# A minibinder against an AraC family regulator from Marinomonas

The starting design is a 63-residue helical minibinder that rests two of its helices against a Marinomonas transcriptional regulator of the AraC family. Everything here, structures and outcomes alike, is computed by structure prediction, with no binding measured.

Target sequence, possibly a single domain: MSPLFNVSQMYGLQTQRLRNVAILTPSIFKIRSGRKRLFWQDDVLEFNASTLLLAKAGHQLTFENEPAKERFSSVKISFLLPPPEEMIQLSIKRADQNRTPQFSPSKALMKSLDFLLQLDISDLSEAAQTYWLHGFYQQLAEAGKLHFIFEGHSISFEQKVTDLMLQAPWKDYQLEQIATYFSMSRATLIRRLKEENTQFRAVLTKVRMNHAIDLIQQGHRQQIDIAVRCGYQSQERFSQRFQKSFGITPSQYIKTL

Starting design: DRIIIDLYQDNQDEALYNYLRDRGILLNRRELWDMLDFFMDKGGATDQVFRDFLRYLRRKRRR

Modelled complex:
Amino acid sequence: MSPLFNVSQMYGLQTQRLRNVAILTPSIFKIRSGRKRLFWQDDVLEFNASTLLLAKAGHQLTFENEPAKERFSSVKISFLLPPPEEMIQLSIKRADQNRTPQFSPSKALMKSLDFLLQLDISDLSEAAQTYWLHGFYQQLAEAGKLHFIFEGHSISFEQKVTDLMLQAPWKDYQLEQIATYFSMSRATLIRRLKEENTQFRAVLTKVRMNHAIDLIQQGHRQQIDIAVRCGYQSQERFSQRFQKSFGITPSQYIKTL
Amino acid sequence: DRIIIDLYQDNQDEALYNYLRDRGILLNRRELWDMLDFFMDKGGATDQVFRDFLRYLRRKRRR
């Protein structure tokens, strides 16, 4: 039974400053304690328990997480099922002039999100999950915000490659294997990714770097082990790439937990 | 050079290192990683991007 959405928790005991964190799947972030400051264009947007961060796949977030009395805590819900096109169009029609990813939802919408976050989807069929998601998507569309999360009703080719790699981020993916999986030539695969302004290595690197954050959040602390679990043969290469991606070393990030 | 481009695209780092060494371009481990990141940051490997990287490397080594 394949999940149509995923929920993950993020914690910090000290200020966490990360740059260029890639959004791999359409997501909403909800703050449970502390605050997040998002550096968005020329603005600094602040998020707390009453505001949601709407995140479209393919975008990157640069932010600071600041603990409250005890910790910073947030939850991310990531959506694997795209909405019907008519809901996207409704969302566009209902949108106001506010273009920021910051959204202060109604009580009803926030309650619906909370119900979705509490579901044990291991006991739900794909059909049941679809009905839950469409109900929530409809509420977002009526608020004019669904298209802040979803580009359209179809999944981009980069997203399809990303979803495949997310199943096993550590795997030594070869370009030829991916091309065969999608029933295309190597040259066609390269062209398809280039048309979306990306490349095989960039997609793989984003998947692996996000996996590193997840492993650290789950309690992994030994950098050699983390590097191997992310598909790197060298802790030094892993640390260099992590720092180039996020602006801090794995050790610095670990110290915030 | 098509072979450099193909090896980069196929994620074949050791083969790429060996190919460059056999052509008289010897990179230490850090310089190899810098090249890979340079290609990735520039949107891919091309002959022009590779020449740009070599120019950058020569300046860095002359410091």
């Amino acid at each position: 039974m394949s999940p149509l959405f995923n929920v993950s928790q993020m914690y910090g005991l000290q200020t966490q400053r990360l740059r260029n964190v890639a959004i791999l799947t359409p997501s909403i972030f909800k703050i449970r304690s502390g605050r997040k400051r998002l550096f968005w264009q020329d603005d600094v947007l602040e998020f707390n328990a009453s505001t949601l961060l709407l995140a479209k796949a393919g975008h990157q977030l640069t932010f600071e997480n600041e603990p409250a009395k005890e910790r910073f805590s947030s939850v991310k819900i990531s959506f694997l099922l795209p909405p019907p096109e008519e809901m996207i169009q409704l969302s566009i029609k209902r949108a106001d002039q506010n273009r920021t990813p910051q959204f202060s939802p109604s009580k009803a919408l926030m309650k619906s999100l909370d119900f979705l976050l509490q579901l044990d989807i291991s006991d739900l069929s794909e059909a049941a999950q679809t009905y839950w998601l469409h109900g929530f998507y409809q509420q977002l569309a009526e608020a004019g915000k669904l298209h802040f999360i979803f580009e359209g009703h179809s999944i981009s080719f980069e997203q399809k490659v990303t979803d495949l790699m997310l199943q096993a981020p550590w795997k030594d993916y070869q370009l030829e294997q991916i091309a065969t999986y999608f029933s295309m030539s190597r040259a066609t695969l390269i062209r398809r990714l280039k048309e979306e302004n990306t490349q095989f290595r960039a997609v793989l690197t984003k998947v692996r770097m996000n996996h590193a954050i997840d492993l650290i959040q789950q309690g992994h602390r030994q950098q050699i082990d983390i590097a191997v679990r992310c598909g790197y043969q060298s802790q030094e290469r892993f640390s260099q790439r992590f720092q180039k991606s996020f602006g801090i070393t794995p050790s610095q990030y670990i110290k915030t937990l | 050079d098509r072979i450099i481009i193909d090896l980069y695209q196929d994620n074949q780092d050791e083969a790429l290192y060996n190919y460059l060494r056999d052509r008289g371009i010897l990179l230490n481990r850090r310089e190899l990683w810098d090249m890979l990141d340079f290609f990735m940051d520039k949107g891919g490997a091309t002959d022009q991007v590779f020449r740009d990287f070599l120019r950058y490397l020569r300046r860095k080594r002359r410091r």

Residues numbered above 63 belong to the target, and every substitution is in the binder. On binder helix 1, D6 and D10 form salt bridges with R186, while Y8 lies against Q199 and R201. Just beyond, N11 and D13 also meet R201. Helix 3 sets W33 against E236, R237 and Q240, D37 among three positive side chains, and M40 beside A202 and T205. Each round is compared with the baseline, the best design so far.

## Helix 1 and the face of helix 3

Q: What do L7R and R29L do?

A: They bring a large predicted loss, with no reliable placement on the target. L7 on helix 1 only grazes R201, and R29 on helix 3 has no stable partner. A new arginine near R201 might be repelled, but the pair cannot be separated.

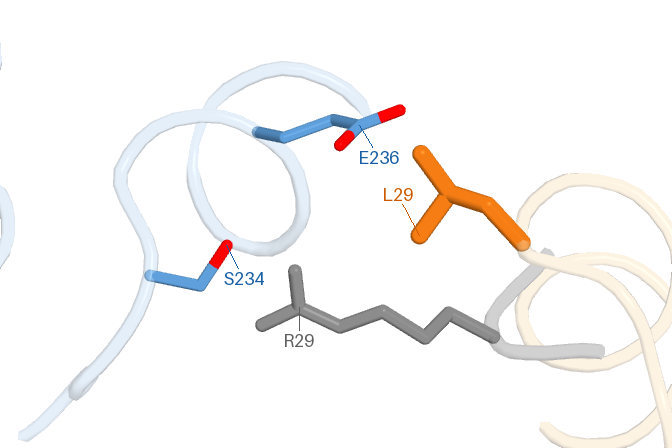
R29L is laid onto the baseline pose near S234 and E236, with the old side chain gray, the new one orange and target residues blue. In every panel, a dashed line is a polar contact in that particular model; some don't hold up in repeat predictions, and the text doesn't count them.

Q: How about N11M with L36Y?

A: The pair is predicted to impair binding. In the loop after helix 1, M11 packs against F200 and R201 but lacks the asparagine's hydrogen bond to R201. Y36 on helix 3 leans on R201 more than leucine does. Extra packing may not repay the missing polar contact.

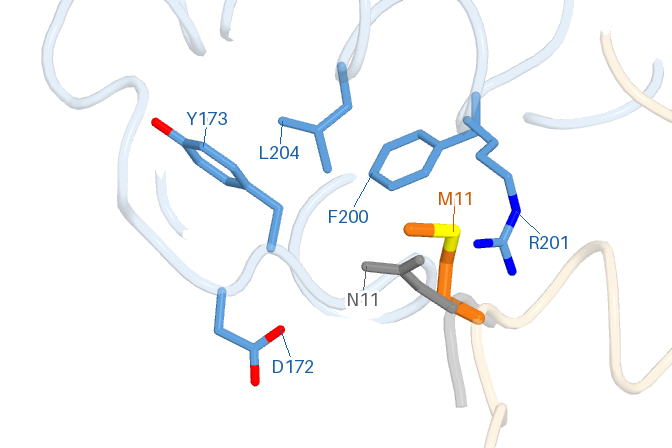
N11M is shown with target D172, Y173, F200, R201 and L204.

Q: What happens with L7M and Q9H, both on helix 1?

A: The result is a predicted loss. M7 still brushes R201, and H9 rests on I190 as the glutamine does, so the contacts leave this unexplained.

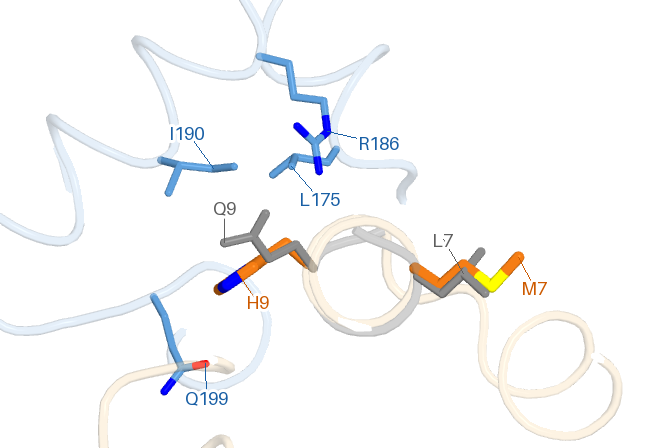
Q9H and L7M appear with target L175, R186, I190 and Q199.

Q: And Y8F together with W33Y?

A: This is a large predicted loss, and the binder finds no dependable pose. Phenylalanine lacks the hydroxyl that lets Y8 hydrogen-bond to Q199, while tyrosine offers less surface than W33 spreads across E236, R237 and Q240. Either could matter.

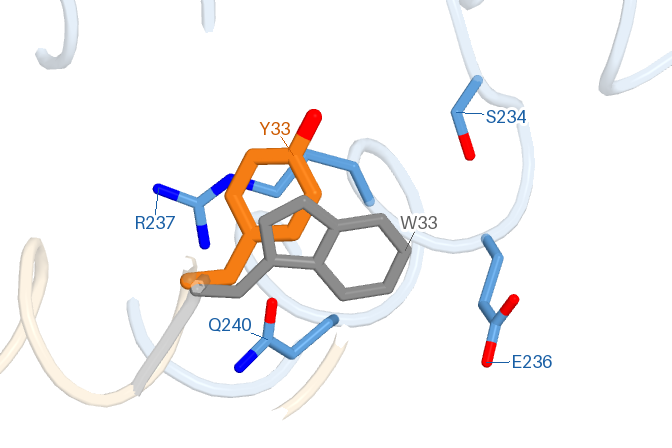
W33Y is laid onto the baseline pose beside target S234, E236, R237 and Q240.

Q: How do Y8M and D37I fare?

A: They are predicted to impair binding severely, leaving the placement uncertain. Methionine removes the ring that Y8 lays against Q199 and R201. Isoleucine cannot replace D37's salt bridges to R237, R241 and K244, or its hydrogen bond to Q240.

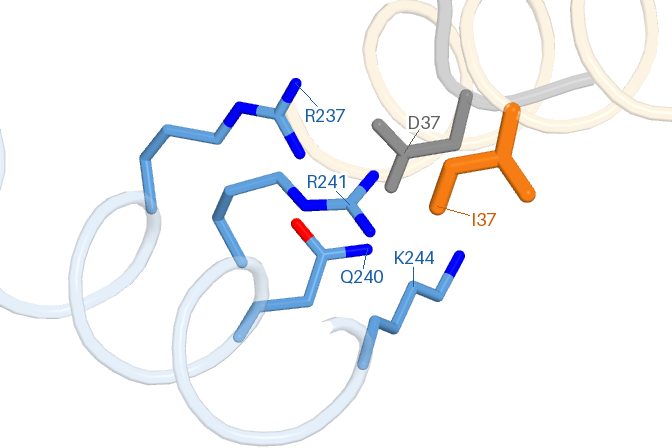
D37I is overlaid on the baseline pose with target R237, Q240, R241 and K244.

## Around the target's Q240

Q: What does W33D do alone?

A: It gives a predicted loss. D33 keeps touching R237 and adds a salt bridge to it, but the packing on E236 and Q240 disappears. The tryptophan's broad surface seems worth more here than another charge pair.

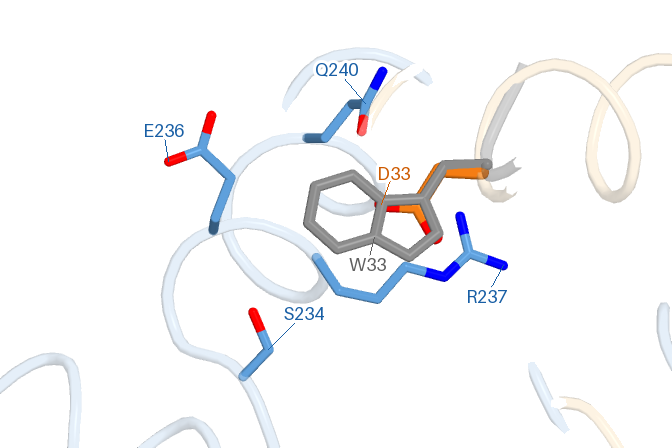
W33D is shown with target S234, E236, R237 and Q240.

Q: What follows from Y8Q and R30H?

A: A large predicted loss follows, with no trustworthy pose. Glutamine can hydrogen-bond but lacks Y8's flat ring, and histidine has less reach than R30, which rests on Q240 from helix 3. Three Y8 replacements now share this outcome, which suggests the tyrosine matters, though each has a companion substitution.

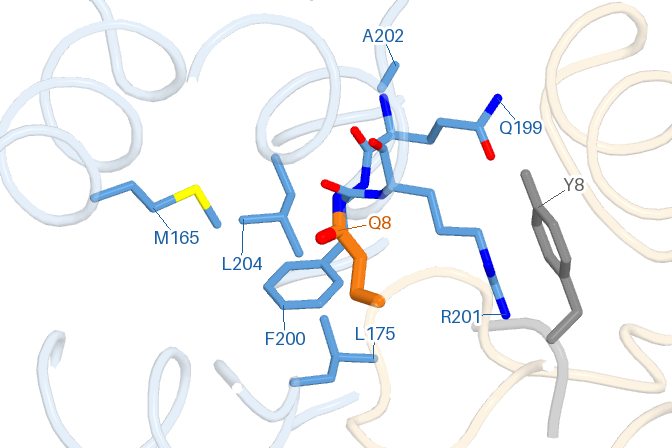
Y8Q is laid onto the baseline pose among target M165, L175, Q199, F200, R201, A202 and L204.

Q: What about the neighbors R29E and R30L?

A: Together they are predicted to impair binding. Position 29 still has no lasting contact, and L30 only skims Q240. Removing two positive charges and adding a negative one near the target's acidic E236 may also be unfavorable.

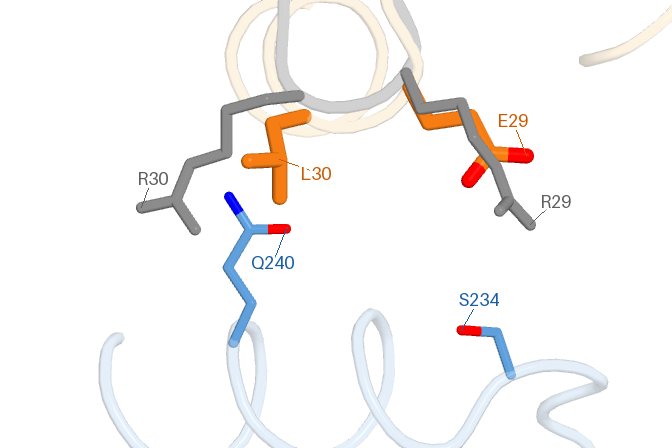
R30L and R29E appear with target S234 and Q240.

Q: How does D13E combine with R30Y?

A: The outcome is a predicted loss. On helix 2, E13 keeps the charge yet loses the salt bridge to R201, and N11 stops packing on that arginine. Y30 makes only glancing contact with E236 and Q240. Side-chain length may matter as well as charge at position 13.

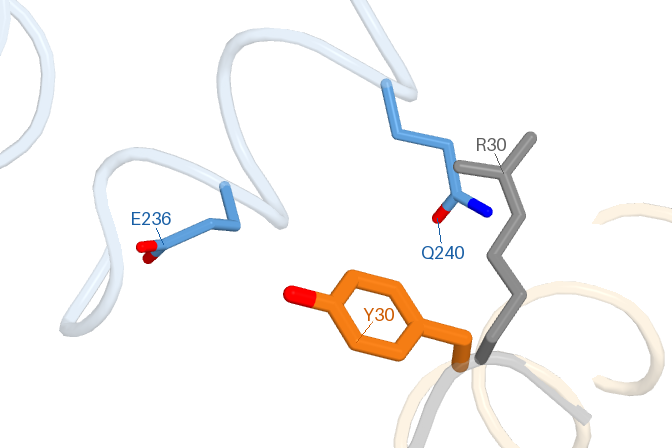
R30Y is shown beside target E236 and Q240.

Q: What is the effect of D34Y and G43S?

A: They produce a large predicted loss, and no pose is convincing. On helix 3, D34 hydrogen-bonds to Q240 and pairs with K244, a salt bridge tyrosine cannot make. G43 grazes Q199 from the following loop, where serine might restrict the backbone.

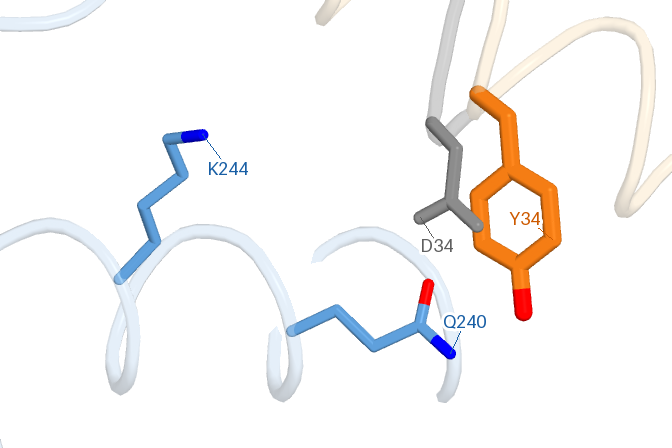
D34Y is shown with target Q240 and K244.

## The end of helix 3 and the target's Q199

Q: What do D13M and M40I change?

A: The pair is predicted to impair binding sharply, with the pose unresolved. M13 has no charge to offer R201. M40 packs among R201, A202, T205 and R241 while its backbone hydrogen-bonds to Q199, and a shorter, branched isoleucine may fit that space poorly.

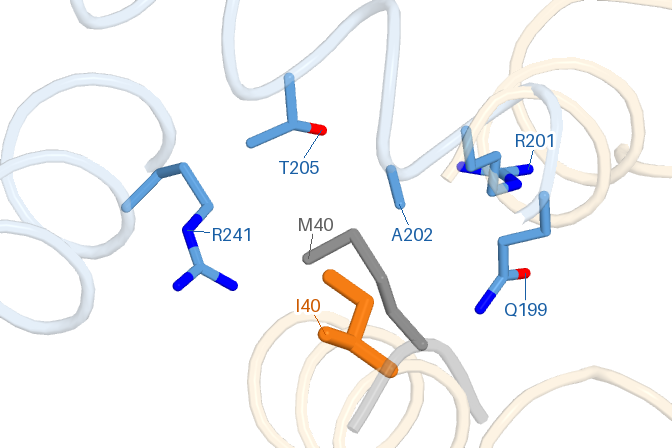
M40I is overlaid on the baseline pose with target Q199, R201, A202, T205 and R241.

Q: What does F39L do alone?

A: It delivers a predicted gain and becomes the baseline. F39 scarcely reaches Q199, whereas L39 forms a backbone hydrogen bond with it, and the binder's D41 gains a salt bridge to R241. Since the new bond involves the backbone, the smaller side chain probably helps indirectly, letting the end of helix 3 settle closer.

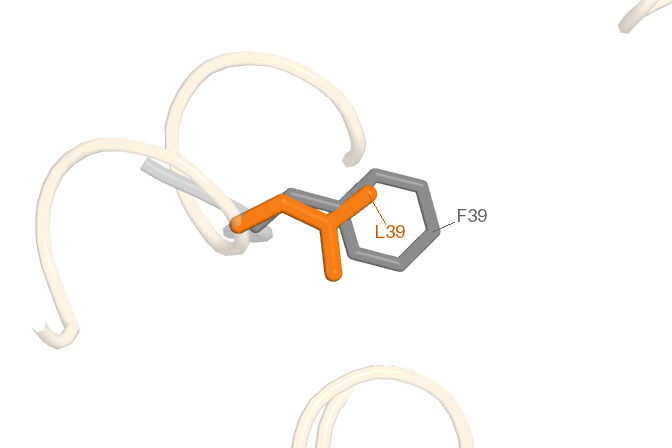
F39L is shown with no target residue close enough to draw.

Q: How about D6F with D37L?

A: The prediction is a large loss, without a credible pose. D6 holds R186 through a salt bridge and a backbone hydrogen bond, and D37 pairs with R237, R241 and K244. Hydrophobic replacements remove charge partners from both basic patches at once.

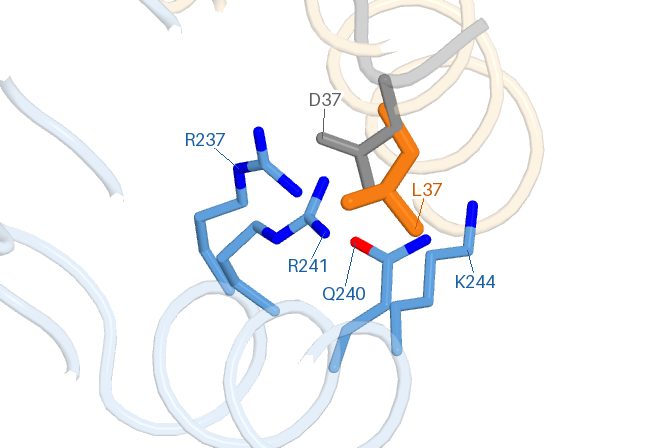
D37L is laid onto the baseline pose with target R237, Q240, R241 and K244.

Q: What comes of the loop substitutions I3E and G44V?

A: They are predicted to improve binding, and both join the baseline. Position 3 has no persistent contact either way. G44 only brushes Q199, but V44 packs against K194 and N197. G43 adds a backbone hydrogen bond to Q199, while D37 gains a hydrogen bond to Q240 and loses its K244 salt bridge. Valine's added surface is a plausible cause, though it is not tested alone.

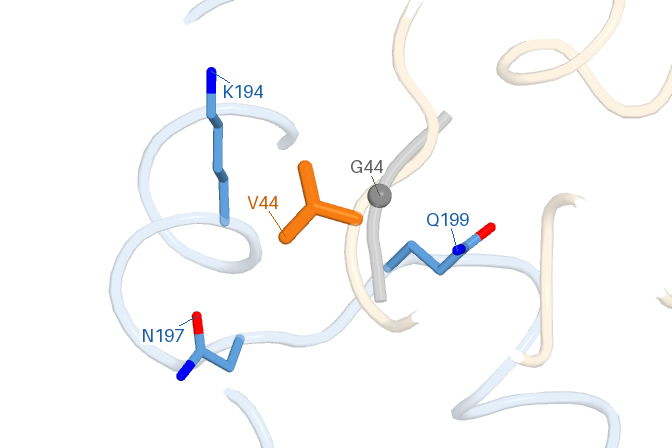
G44V is shown with target K194, N197 and Q199.

Q: And D10N with M40F?

A: A large predicted loss results, and the placement becomes unreliable. Asparagine lacks the charge behind D10's salt bridge to R186. A rigid phenyl ring may also crowd the site around A202 and T205, where flexible methionine fits.

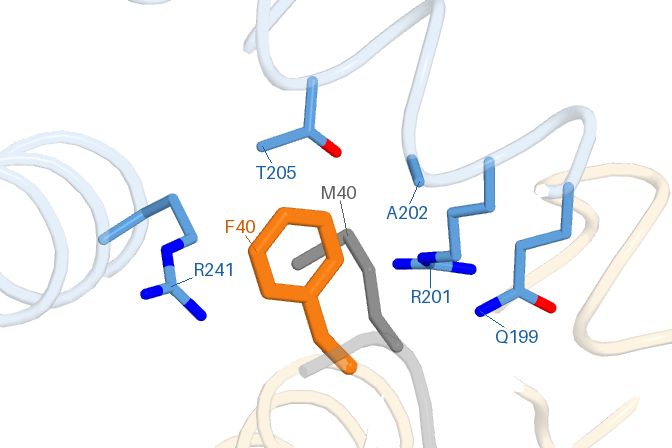
M40F appears with target Q199, R201, A202, T205 and R241.

## The connecting loops and the target's R186

Q: What does L27F do?

A: Predicted binding is essentially unchanged, so the baseline keeps L27. Neither side chain engages the target steadily from this loop. N11 picks up packing on F200 and a hydrogen bond to the Y173 backbone, without evident benefit.

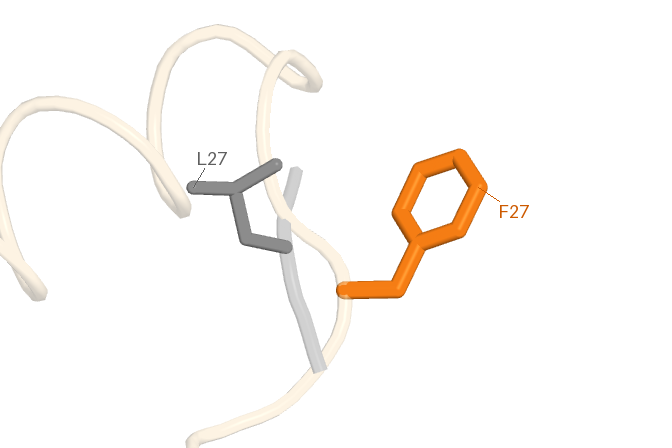
L27F is shown with no target residue near enough to draw.

Q: How do Q12N and K42A fare?

A: They yield a predicted gain and are carried forward. The shorter N12 gives up a hydrogen bond to Q174 and just grazes R201, while N11 gains packing on F200. Position 42 on helix 3 has no stable contact before or after. The contacts explain little, since that F200 packing also appears with L27F.

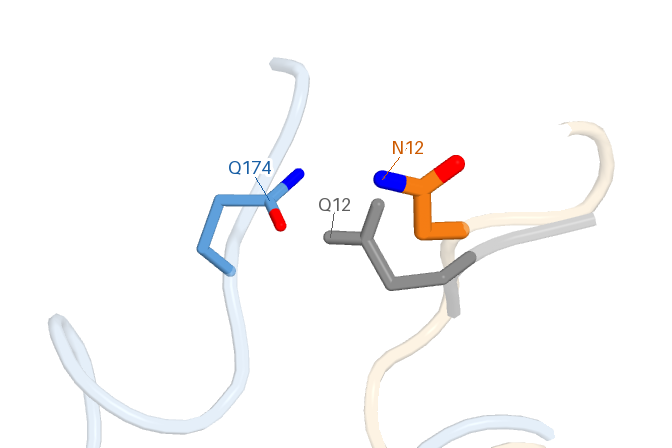
Q12N is shown beside target Q174.

Q: What about D6S and L39A?

A: The pair is predicted to impair binding, and the baseline stands. S6 loses both links to R186. A39 keeps the backbone hydrogen bond to Q199, and D34 regains its salt bridge to K244. That points toward D6S, although alanine could also weaken the binder's own packing.

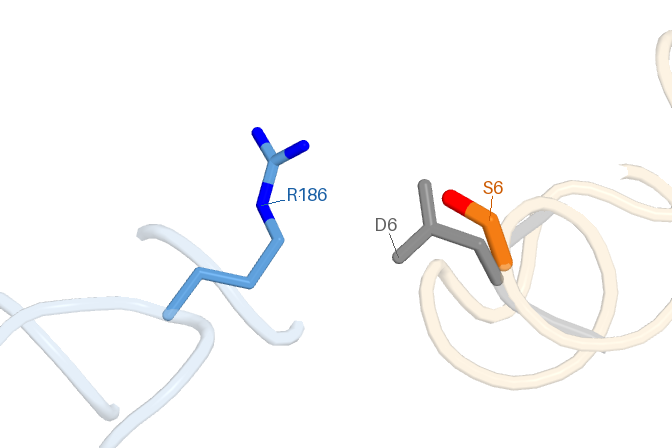
D6S is shown with target R186.

## The whole interface

The best design carries I3E, Q12N, F39L, K42A and G44V. It has a confidently modelled interface and a large predicted gain over the start.

Final design: DREIIDLYQDNNDEALYNYLRDRGILLNRRELWDMLDFLMDAGVATDQVFRDFLRYLRRKRRR

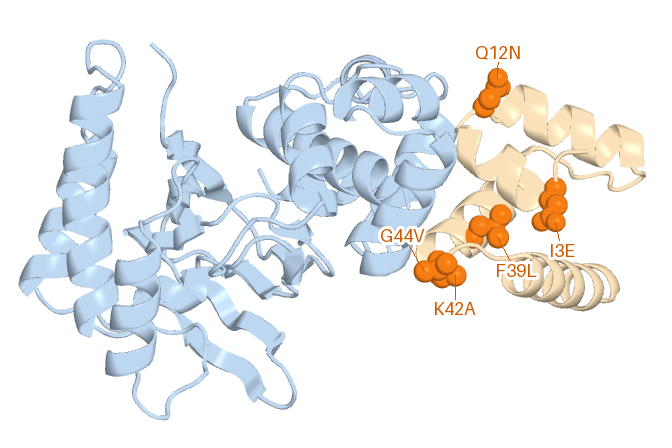
The final complex has the target in pale blue, the binder in pale orange and the changed side chains as orange spheres.

The predictions favor acidic side chains facing the target's arginines: D6 and D10 at R186, D13 at R201, D37 at R237 and R241, and D41 at R241. Positive charge suits the edge near E236, where R29 and R30 both form salt bridges in the final model.

Between these charges, the models favor tyrosine at 8, tryptophan at 33 and flexible methionine at 40, with N11 hydrogen-bonding to R201 and D34 to Q240. Around Q199, they favor backbone hydrogen bonds from positions 39, 40 and 43, with leucine rather than phenylalanine at 39 and a valine at 44 reaching K194 and N197.

The changes to avoid, by these predictions, are stripping charge from the interface aspartates, replacing Y8 or W33, and putting branched or aromatic residues at 40. Only the preferences at 33 and 39 rest on single substitutions, so the rest are less certain.